Target, a MEDS domain-containing protein from Alicyclobacillus: MREILRGHIFYSYESLHAYIDYCSTYVLDGVKYGYRICLITSDATYTKVHERVKPQLTKEQLELIHFVPSELVYQIDDEINDEVMMQRHLGFLRPIFKLGVPVRTWSEVTSSERKGNGVEVLINWEDKVQQEIGKLWLTSVCAYEGSQLSGPTMTALLRSHEYFLTDRELVCSPLYRNEESRCYV

Starting binder, a 70-residue minibinder: MTREELERRAAELRRRMRRVRRIMDRLAERRIENAGNPGFDLKKSKAEFARANERFEALDRELEEVLRRL

Backbone model:
Amino acid sequence: MREILRGHIFYSYESLHAYIDYCSTYVLDGVKYGYRICLITSDATYTKVHERVKPQLTKEQLELIHFVPSELVYQIDDEINDEVMMQRHLGFLRPIFKLGVPVRTWSEVTSSERKGNGVEVLINWEDKVQQEIGKLWLTSVCAYEGSQLSGPTMTALLRSHEYFLTDRELVCSPLYRNEESRCYV
Amino acid sequence: MTREELERRAAELRRRMRRVRRIMDRLAERRIENAGNPGFDLKKSKAEFARANERFEALDRELEEVLRRL
């Protein structure tokens, strides 16, 4: 079984079936390789993935899967900003990283619209979290519903992530610019 | 504290953190097992998860302090 290289993956999904298939595969591969998996998702996503993976895993392997309700991370009110979202995200994740072994994360980003600049807040938060998490050995998927993304938002996400995932394929992000590294698929 | 004492403390903190995390994951599992159950007290379950996370974060802060001394 091939080890997945560390990196940050932007997943723009359109099919719920493809989403659950990719997420379940991500969990199964990670757990079977000995990684911890942090699922930052809705209850519905966690339910569907857990039902899919539980029959295929031992009790010990299931203990490597950690749920973080996305509503506790991405909860938005009139005063939310990227710093608050960063603190919530890191508050849930840092302790999990200290449990040992490499950690993989899957984040279902469900809050994309705000007063005029809500998408900008999410992108700024994504950059800050990526910088903090990128200091660790991990693979991170940030999943967005494609129909909810504007062109400018899509472009910004492509610039901030090393890899781009669609329902059909994983590729190097064509807009990712990091002079110190090159994406390899 | 000596380096050996700090390492033993870090290992103990990690064991306690794993225990608290298992409690949180069991709460999540019970929540999805009871998704169709109108008698399930979802508000209480979420409150228990939040309290467990506070303990988890407190242990993390202690562990971070120990690791800085190593």
């Amino acid at each position: 079984m091939r080890e997945i290289l560390r990196g940050h993956i932007f997943y723009s999904y359109e099919s719920l079936h493809a989403y659950i298939d990719y997420c379940s595969t991500y969990v199964l591969d990670g757990v079977k390789y000995g990684y911890r998996i942090c699922l930052i998702t809705s209850d519905a996503t966690y339910t569907k993935v857990h039902e899919r993976v539980k029959p295929q895993l031992t009790k010990e392997q299931l203990e490597l899967i950690h749920f973080v309700p996305s509503e506790l991370v991405y909860q938005i009110d009139d005063e939310i900003n990227d710093e608050v979202m960063m603190q919530r995200h890191l508050g849930f994740l840092r302790p999990i990283f200290k449990l040992g072994v490499p950690v993989r994360t899957w984040s279902e980003v469900t809050s994309s619209e705000r007063k005029g600049n809500g998408v900008e807040v999410l992108i700024n938060w994504e950059d800050k979290v990526q910088q903090e998490i990128g200091k660790l050995w991990l693979t991170s998927v940030c999943a967005y519903e494609g129909s909810q993304l504007s062109g400018p938002t899509m472009t910004a996400l492509l610039r901030s992530h090393e890899y781009f995932l669609t329902d059909r394929e994983l590729v190097c992000s064509p807009l990712y610019r990091n002079e110190e590294s090159r994406c390899y698929v | 504290m000596t380096r050996e004492e700090l390492e033993r403390r870090a290992a103990e903190l990690r064991r306690r953190m794993r225990r608290v995390r298992r409690i949180m994951d069991r709460l999540a599992e019970r929540r999805i097992e009871n998704a169709g159950n109108p008698g399930f007290d979802l508000k209480k379950s979420k409150a228990e998860f939040a309290r467990a996370n506070e303990r988890f974060e407190a242990l993390d802060r202690e562990l971070e302090e120990v690791l800085r001394r190593l």

The site spans a target strand carrying H66, F67 and P69, with helices on either side. One side presents D43, Y46, T47 and H50, and the other a largely nonpolar patch of F92, P95, I96 and L99 beside the positive K98. The binder lays two helices across this surface, the first reaching from K98 to D43 and the second returning from E71 to K98. All structures and outcomes here are computed, and none has been confirmed by experiment.

## Trial 1: Positions 21 and 64

What does R21->H/E64->D do to the starting binder?

Prediction: The pair is strongly disfavored by the calculation, and no reliable complex emerges. In the starting binder, R21 lies against the target's H66, I96 and L99 and hydrogen-bonds to the F67 backbone, while E64 forms a salt bridge with the target's K98. Both replacements are shorter, so lost reach is a possible cause.

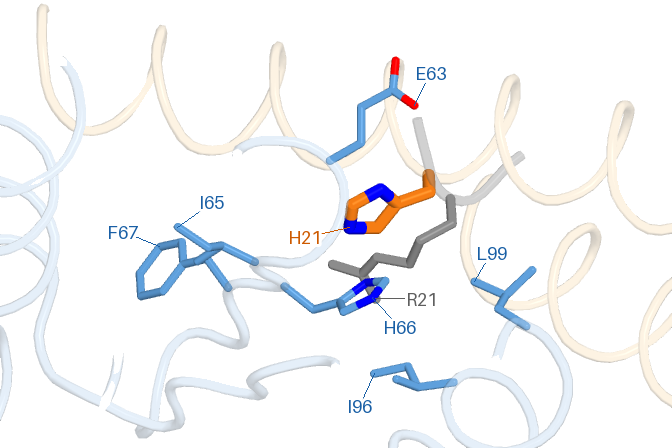
R21->H near the target's H66, F67, I96 and L99, with the old side chain gray, the new one orange and target residues blue. Only one of the repeated predictions is pictured each time, with dashes for its possible hydrogen bonds; the text follows the consensus of the predictions, so the two can differ.

## Trial 2: Positions 33 and 60

How does E33->L/D60->W fare?

Prediction: It is far inferior by the score, with no trustworthy placement. Binder E33 only grazes the target's K54, but D60 rests on P95 and pairs with K98. Tryptophan removes that charge and adds bulk, making it the likelier culprit.

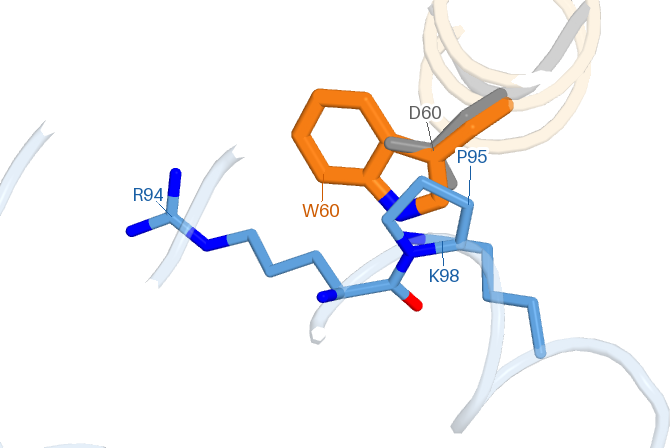
D60->W by the target's R94, P95 and K98, with the designs superposed.

## Trial 3: Positions 14, 17 and 60

What follows from R14->H/M17->E/D60->S?

Prediction: These swaps are predicted to diminish binding sharply, leaving the pose uncertain. Binder R14 hydrogen-bonds to the backbone of the target's K98, and M17 covers P95. Putting a charge beside that proline ring while removing the acid that pairs with K98 may undermine this end of the interface.

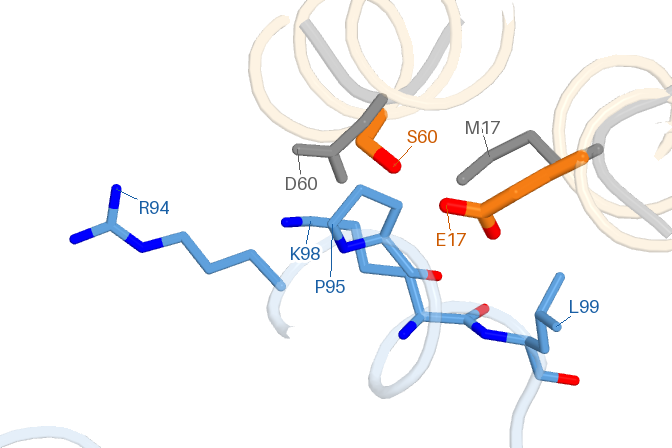
D60->S and M17->E by the target's R94, P95, K98 and L99, with the designs superposed.

## Trial 4: Positions 14 and 57

What is the effect of R14->V/E57->I?

Prediction: The combination is predicted to be very damaging, and the binder finds no dependable position. Valine cannot make binder R14's hydrogen bond to the target's K98, and isoleucine changes the side chain resting on G91. Both branch close to the backbone, which may suit these helices less well.

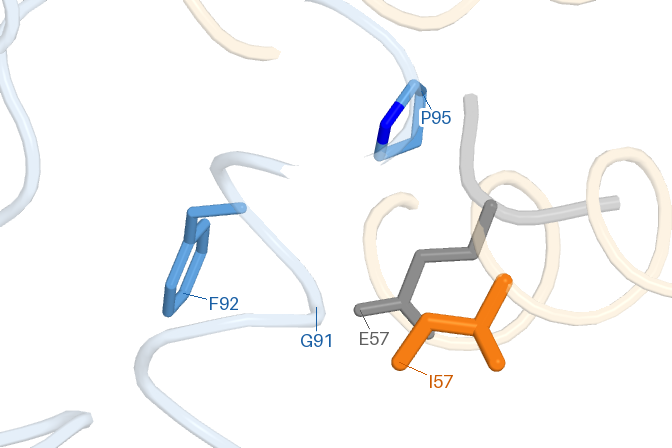
E57->I near the target's G91, F92 and P95.

## Trial 5: Positions 46, 63 and 64

How does the second helix respond to K46->M/L63->Q/E64->Q?

Prediction: The calculation heavily disfavors the set and yields no convincing complex. Binder K46 and E64 pair with the target's E71 and K98, respectively, and L63 lies along K98. Neutral replacements cannot form those salt bridges, which plausibly loosens the helix at both ends.

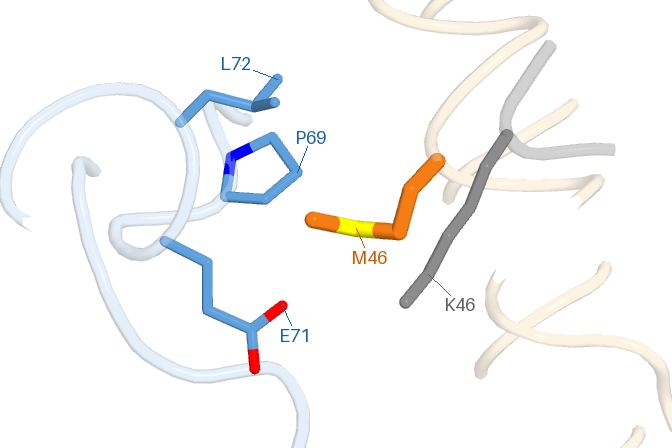
K46->M near the target's P69, E71 and L72.

## Trial 6: Positions 21, 32 and 63

What happens with R21->E/I32->M/L63->F?

Prediction: The variant is much inferior by the score and sits differently. Binder residue 32 leaves the target's Y46, T47 and H50 for F67, V68 and P69. Residue 63 moves from K98 to V84, and E21 merely brushes R88. Glutamate cannot donate arginine's hydrogen bond to the F67 backbone, which may help dislodge the binder.

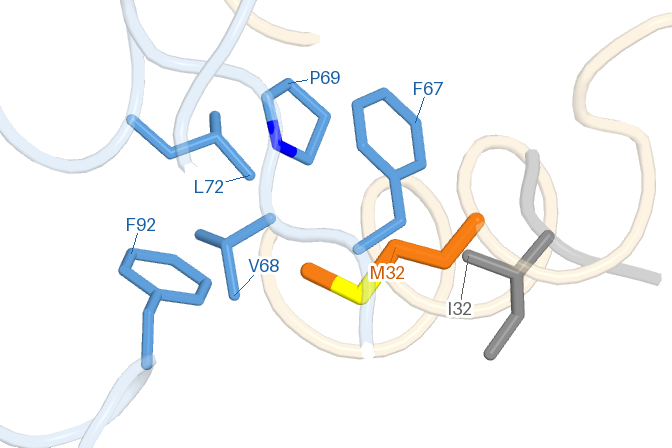
I32->M by the target's F67, V68, P69, L72 and F92, with the designs superposed.

## Trial 7: Positions 49 and 56

What comes of F49->Q/F56->W?

Prediction: Binding is predicted to diminish greatly, with no reliable pose. Binder F49 covers the target's P69 and L72, and F56 covers P95, I96 and L99. Glutamine may be too polar for the first patch, or tryptophan too large for the second.

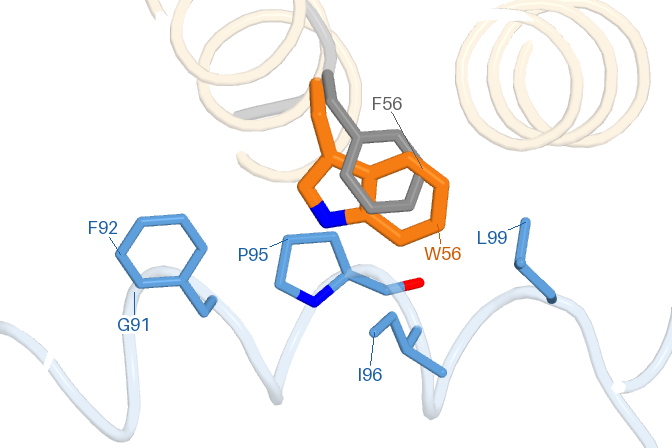
F56->W by the target's F92, P95, I96 and L99, with the designs superposed.

## Trial 8: Positions 32, 57 and 64

Where does I32->A/E57->Q/E64->D leave the design?

Prediction: It is favored by the calculation and becomes the best design so far, so all three swaps carry forward. Binder A32 still meets the target's Y46, T47 and H50, Q57 lightly touches G91 and F92, and D64 keeps the K98 salt bridge. Binder E33 and K46 gain salt bridges to the target's K54 and D43, and binder F49 reaches F67, while binder L67 loses K98.

The smaller alanine may let the helix settle closer, though no swap can be credited alone. Since E64->D is accommodated here, suspicion in trial 1 shifts toward R21->H.

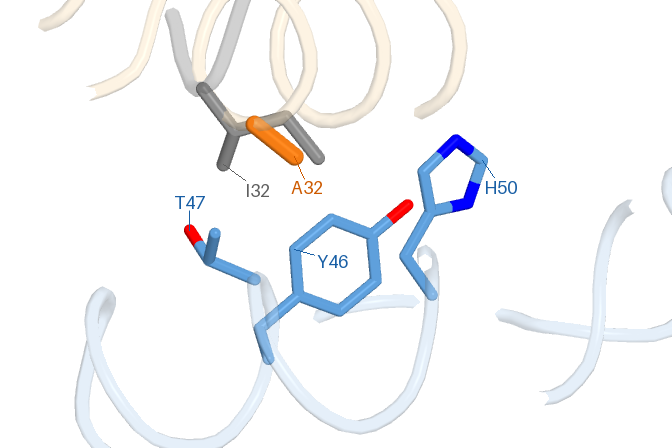
I32->A against the target's Y46, T47 and H50.

## Trial 9: Positions 21, 23 and 35

What does R21->F/I23->A/A35->Y do to the best design so far?

Prediction: It is predicted to be highly damaging. Binder F21 lies on the target's H66, I96 and L99 but cannot hydrogen-bond to F67. Y35, in the binder's loop, spreads over D43, A44 and T47, where alanine only skimmed T47, and residue 23 stays clear of the target. Binder K46, F49 and F56 lose the target's D43, F67 and I96, respectively. The added packing apparently fails to repay these losses.

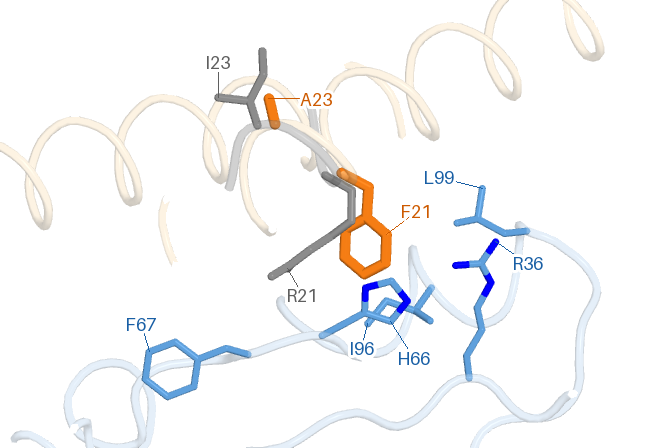
R21->F and I23->A, with the target's R36, H66, F67, I96 and L99.

## Trial 10: Positions 33, 35 and 56

How does E33->Q/A35->D/F56->N compare?

Prediction: The calculation strongly disfavors it, and the binder relocates. Binder Q33 loses the salt bridge to the target's K54, while D35 trades a light touch on T47 for a pairing with the target's K32. Residue 56 abandons P95, I96 and L99 to hydrogen-bond with the K135 backbone. Asparagine is probably too polar for that original patch.

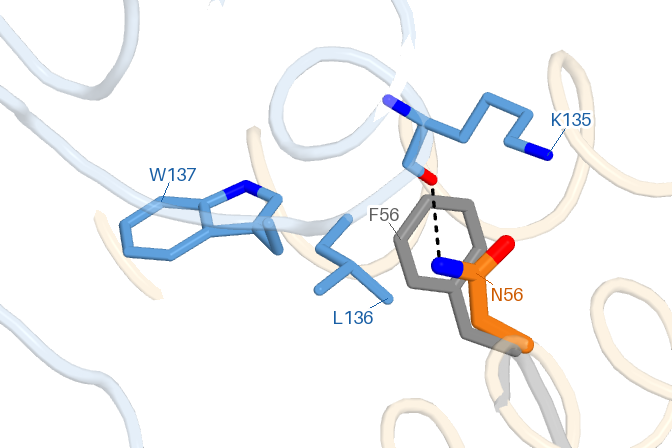
F56->N by the target's K135, L136 and W137, with the designs superposed.

## Trial 11: Positions 18, 22 and 63

What results from R18->W/R22->Q/L63->Y?

Prediction: A large drop in binding is predicted. Binder W18 extends arginine's contact with the target's L99 to R36, H66 and I96. Q22 loses a faint contact with the target's E63, and binder Y63 turns from K98 to R94. Binder D60 gains G91 and a salt bridge to R94, but R21 loses L99, and F56 exchanges I96 and L99 for F92. Tryptophan may be crowding its neighbours off the patch.

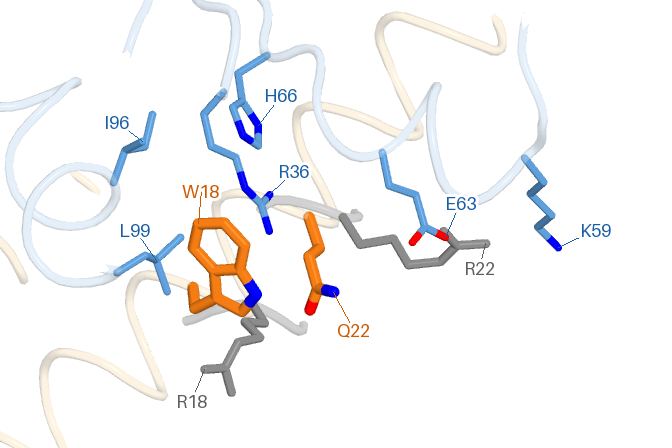
R18->W and R22->Q near the target's R36, E63, H66, I96 and L99.

## Trial 12: Positions 25, 28 and 53

What is the outcome of D25->H/A28->G/N53->F?

Prediction: The set is far inferior by the score, with no settled pose. Binder D25 hydrogen-bonds to the target's H66 and the F67 backbone, A28 nestles against Y46 and F67, and N53 meets F92. Histidine may upset those bonds, glycine may weaken the helix, and phenylalanine may not fit beside F92.

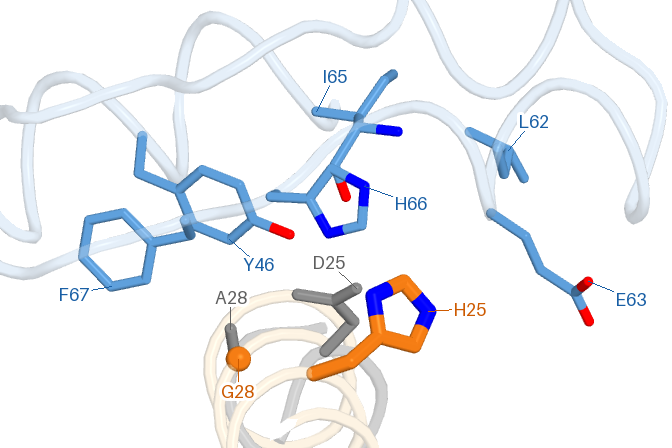
D25->H and A28->G near the target's Y46, H66 and F67.

## Trial 13: Positions 18, 32 and 33

How is R18->F/A32->E/E33->F received?

Prediction: It is predicted to be severely damaging, and the placement is unreliable. Binder residue 18 turns aromatic beside the target's L99, and F33 cannot pair with K54. E32 puts a larger, charged group where alanine meets Y46, T47 and H50, probably a poor fit.

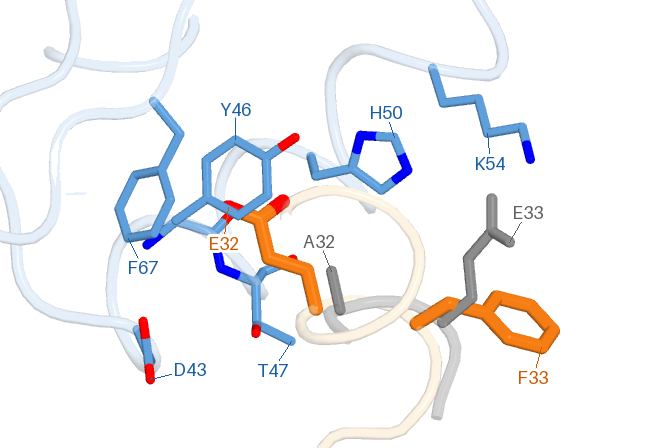
A32->E and E33->F by the target's Y46, T47, H50 and K54, with the designs superposed.

## Trial 14: Positions 14, 21 and 49

What changes with R14->M/R21->Q/F49->M?

Prediction: The swaps are predicted to be tolerated, with about the same result, and are not carried forward. Binder M14 lies on the target's P95 and K98, where arginine had only grazed K98 and L99. M49 keeps F67 and P69. Q21 loses L99 but retains H66 and the F67 backbone hydrogen bond.

The pose shifts: binder R18 gains P95 and M24 gains F92, while binder K46, N53 and F56 lose D43, F92 and P95, respectively. Glutamine's flexible hydrogen-bond donor may be why it can stand in for R21, unlike the earlier replacements.

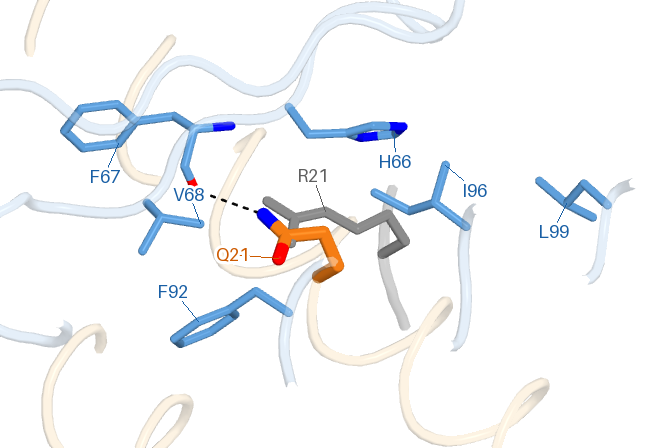
R21->Q near the target's H66, F67, I96 and L99.

## Trial 15: Positions 22 and 28

What does R22->E/A28->L bring?

Prediction: The pair is heavily disfavored by the calculation, and the binder adopts another pose. Binder residue 22 loses its slight contact with the target's E63, and residue 28 leaves Y46 and F67 for L5 and P102. Leucine may not fit alanine's space, though repulsion between binder E22 and target E63 could also contribute.

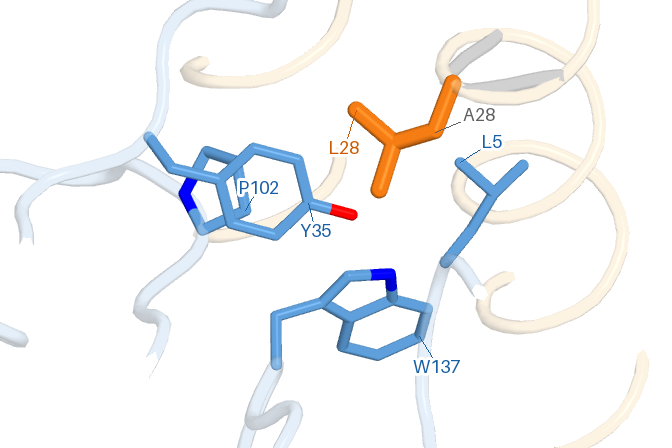
A28->L by the target's L5, Y35, P102 and W137, with the designs superposed.

## Trial 16: Positions 53 and 56

How does N53->A/F56->L turn out?

Prediction: The pair is predicted to boost binding and is kept. Binder A53 still meets the target's F92. L56 retains P95 but gives up I96 and L99, and binder F49 loses F67. The contacts alone do not explain the gain. Alanine and leucine both favor helices and may fit more comfortably here.

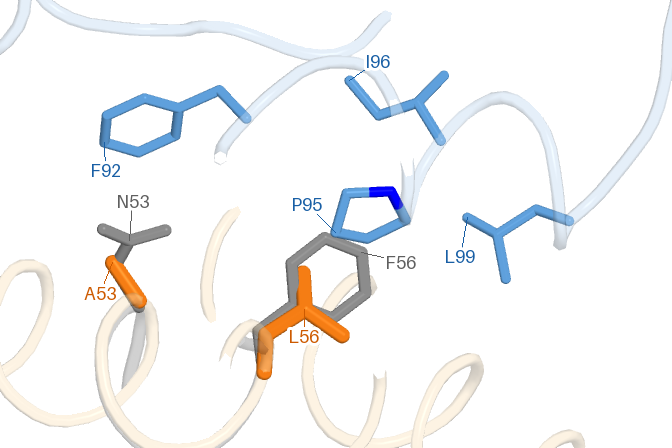
F56->L and N53->A near the target's F92, P95, I96 and L99.

## What this target wants

The best design overall carries I32->A/N53->A/F56->L/E57->Q/E64->D. It is far superior to the start by the score, and its interface is predicted with confidence.

Final binder: MTREELERRAAELRRRMRRVRRIMDRLAERRAENAGNPGFDLKKSKAEFARAAERLQALDRELDEVLRRL

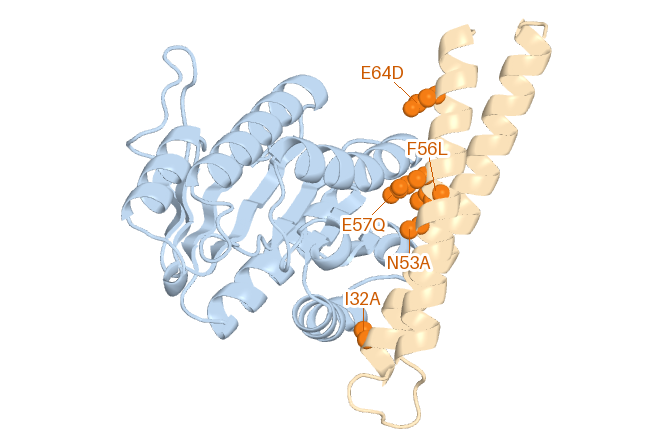
The final complex, with the target pale blue, the binder pale orange and side chains that differ from the start as orange spheres.

Because swaps always came in groups, preferences at single positions are inferences. The predictions favor small nonpolar side chains where the helices meet the target's aromatic rings: alanine at binder positions 28 and 32 against Y46, F67 and H50, and at 53 against F92. They favor moderate nonpolar ones elsewhere, with binder M17 and L56 on the target's P95, phenylalanine or methionine at 49 on P69, and L63 along K98.

Among polar contacts, they favor arginine or glutamine at binder position 21 to bond with the target's F67 backbone, and D25 to engage H66. Binder D60 and D64 pair with the target's K98, binder R31 and K46 with D43, and binder E33 with K54.

The predictions disfavor variants that remove these salt bridges, enlarge binder position 28, charge 17 or 32, make 49 or 56 polar, or add large aromatics at 18, 21, 53, 60 or 63. Close fit appears to count for more here than added contact.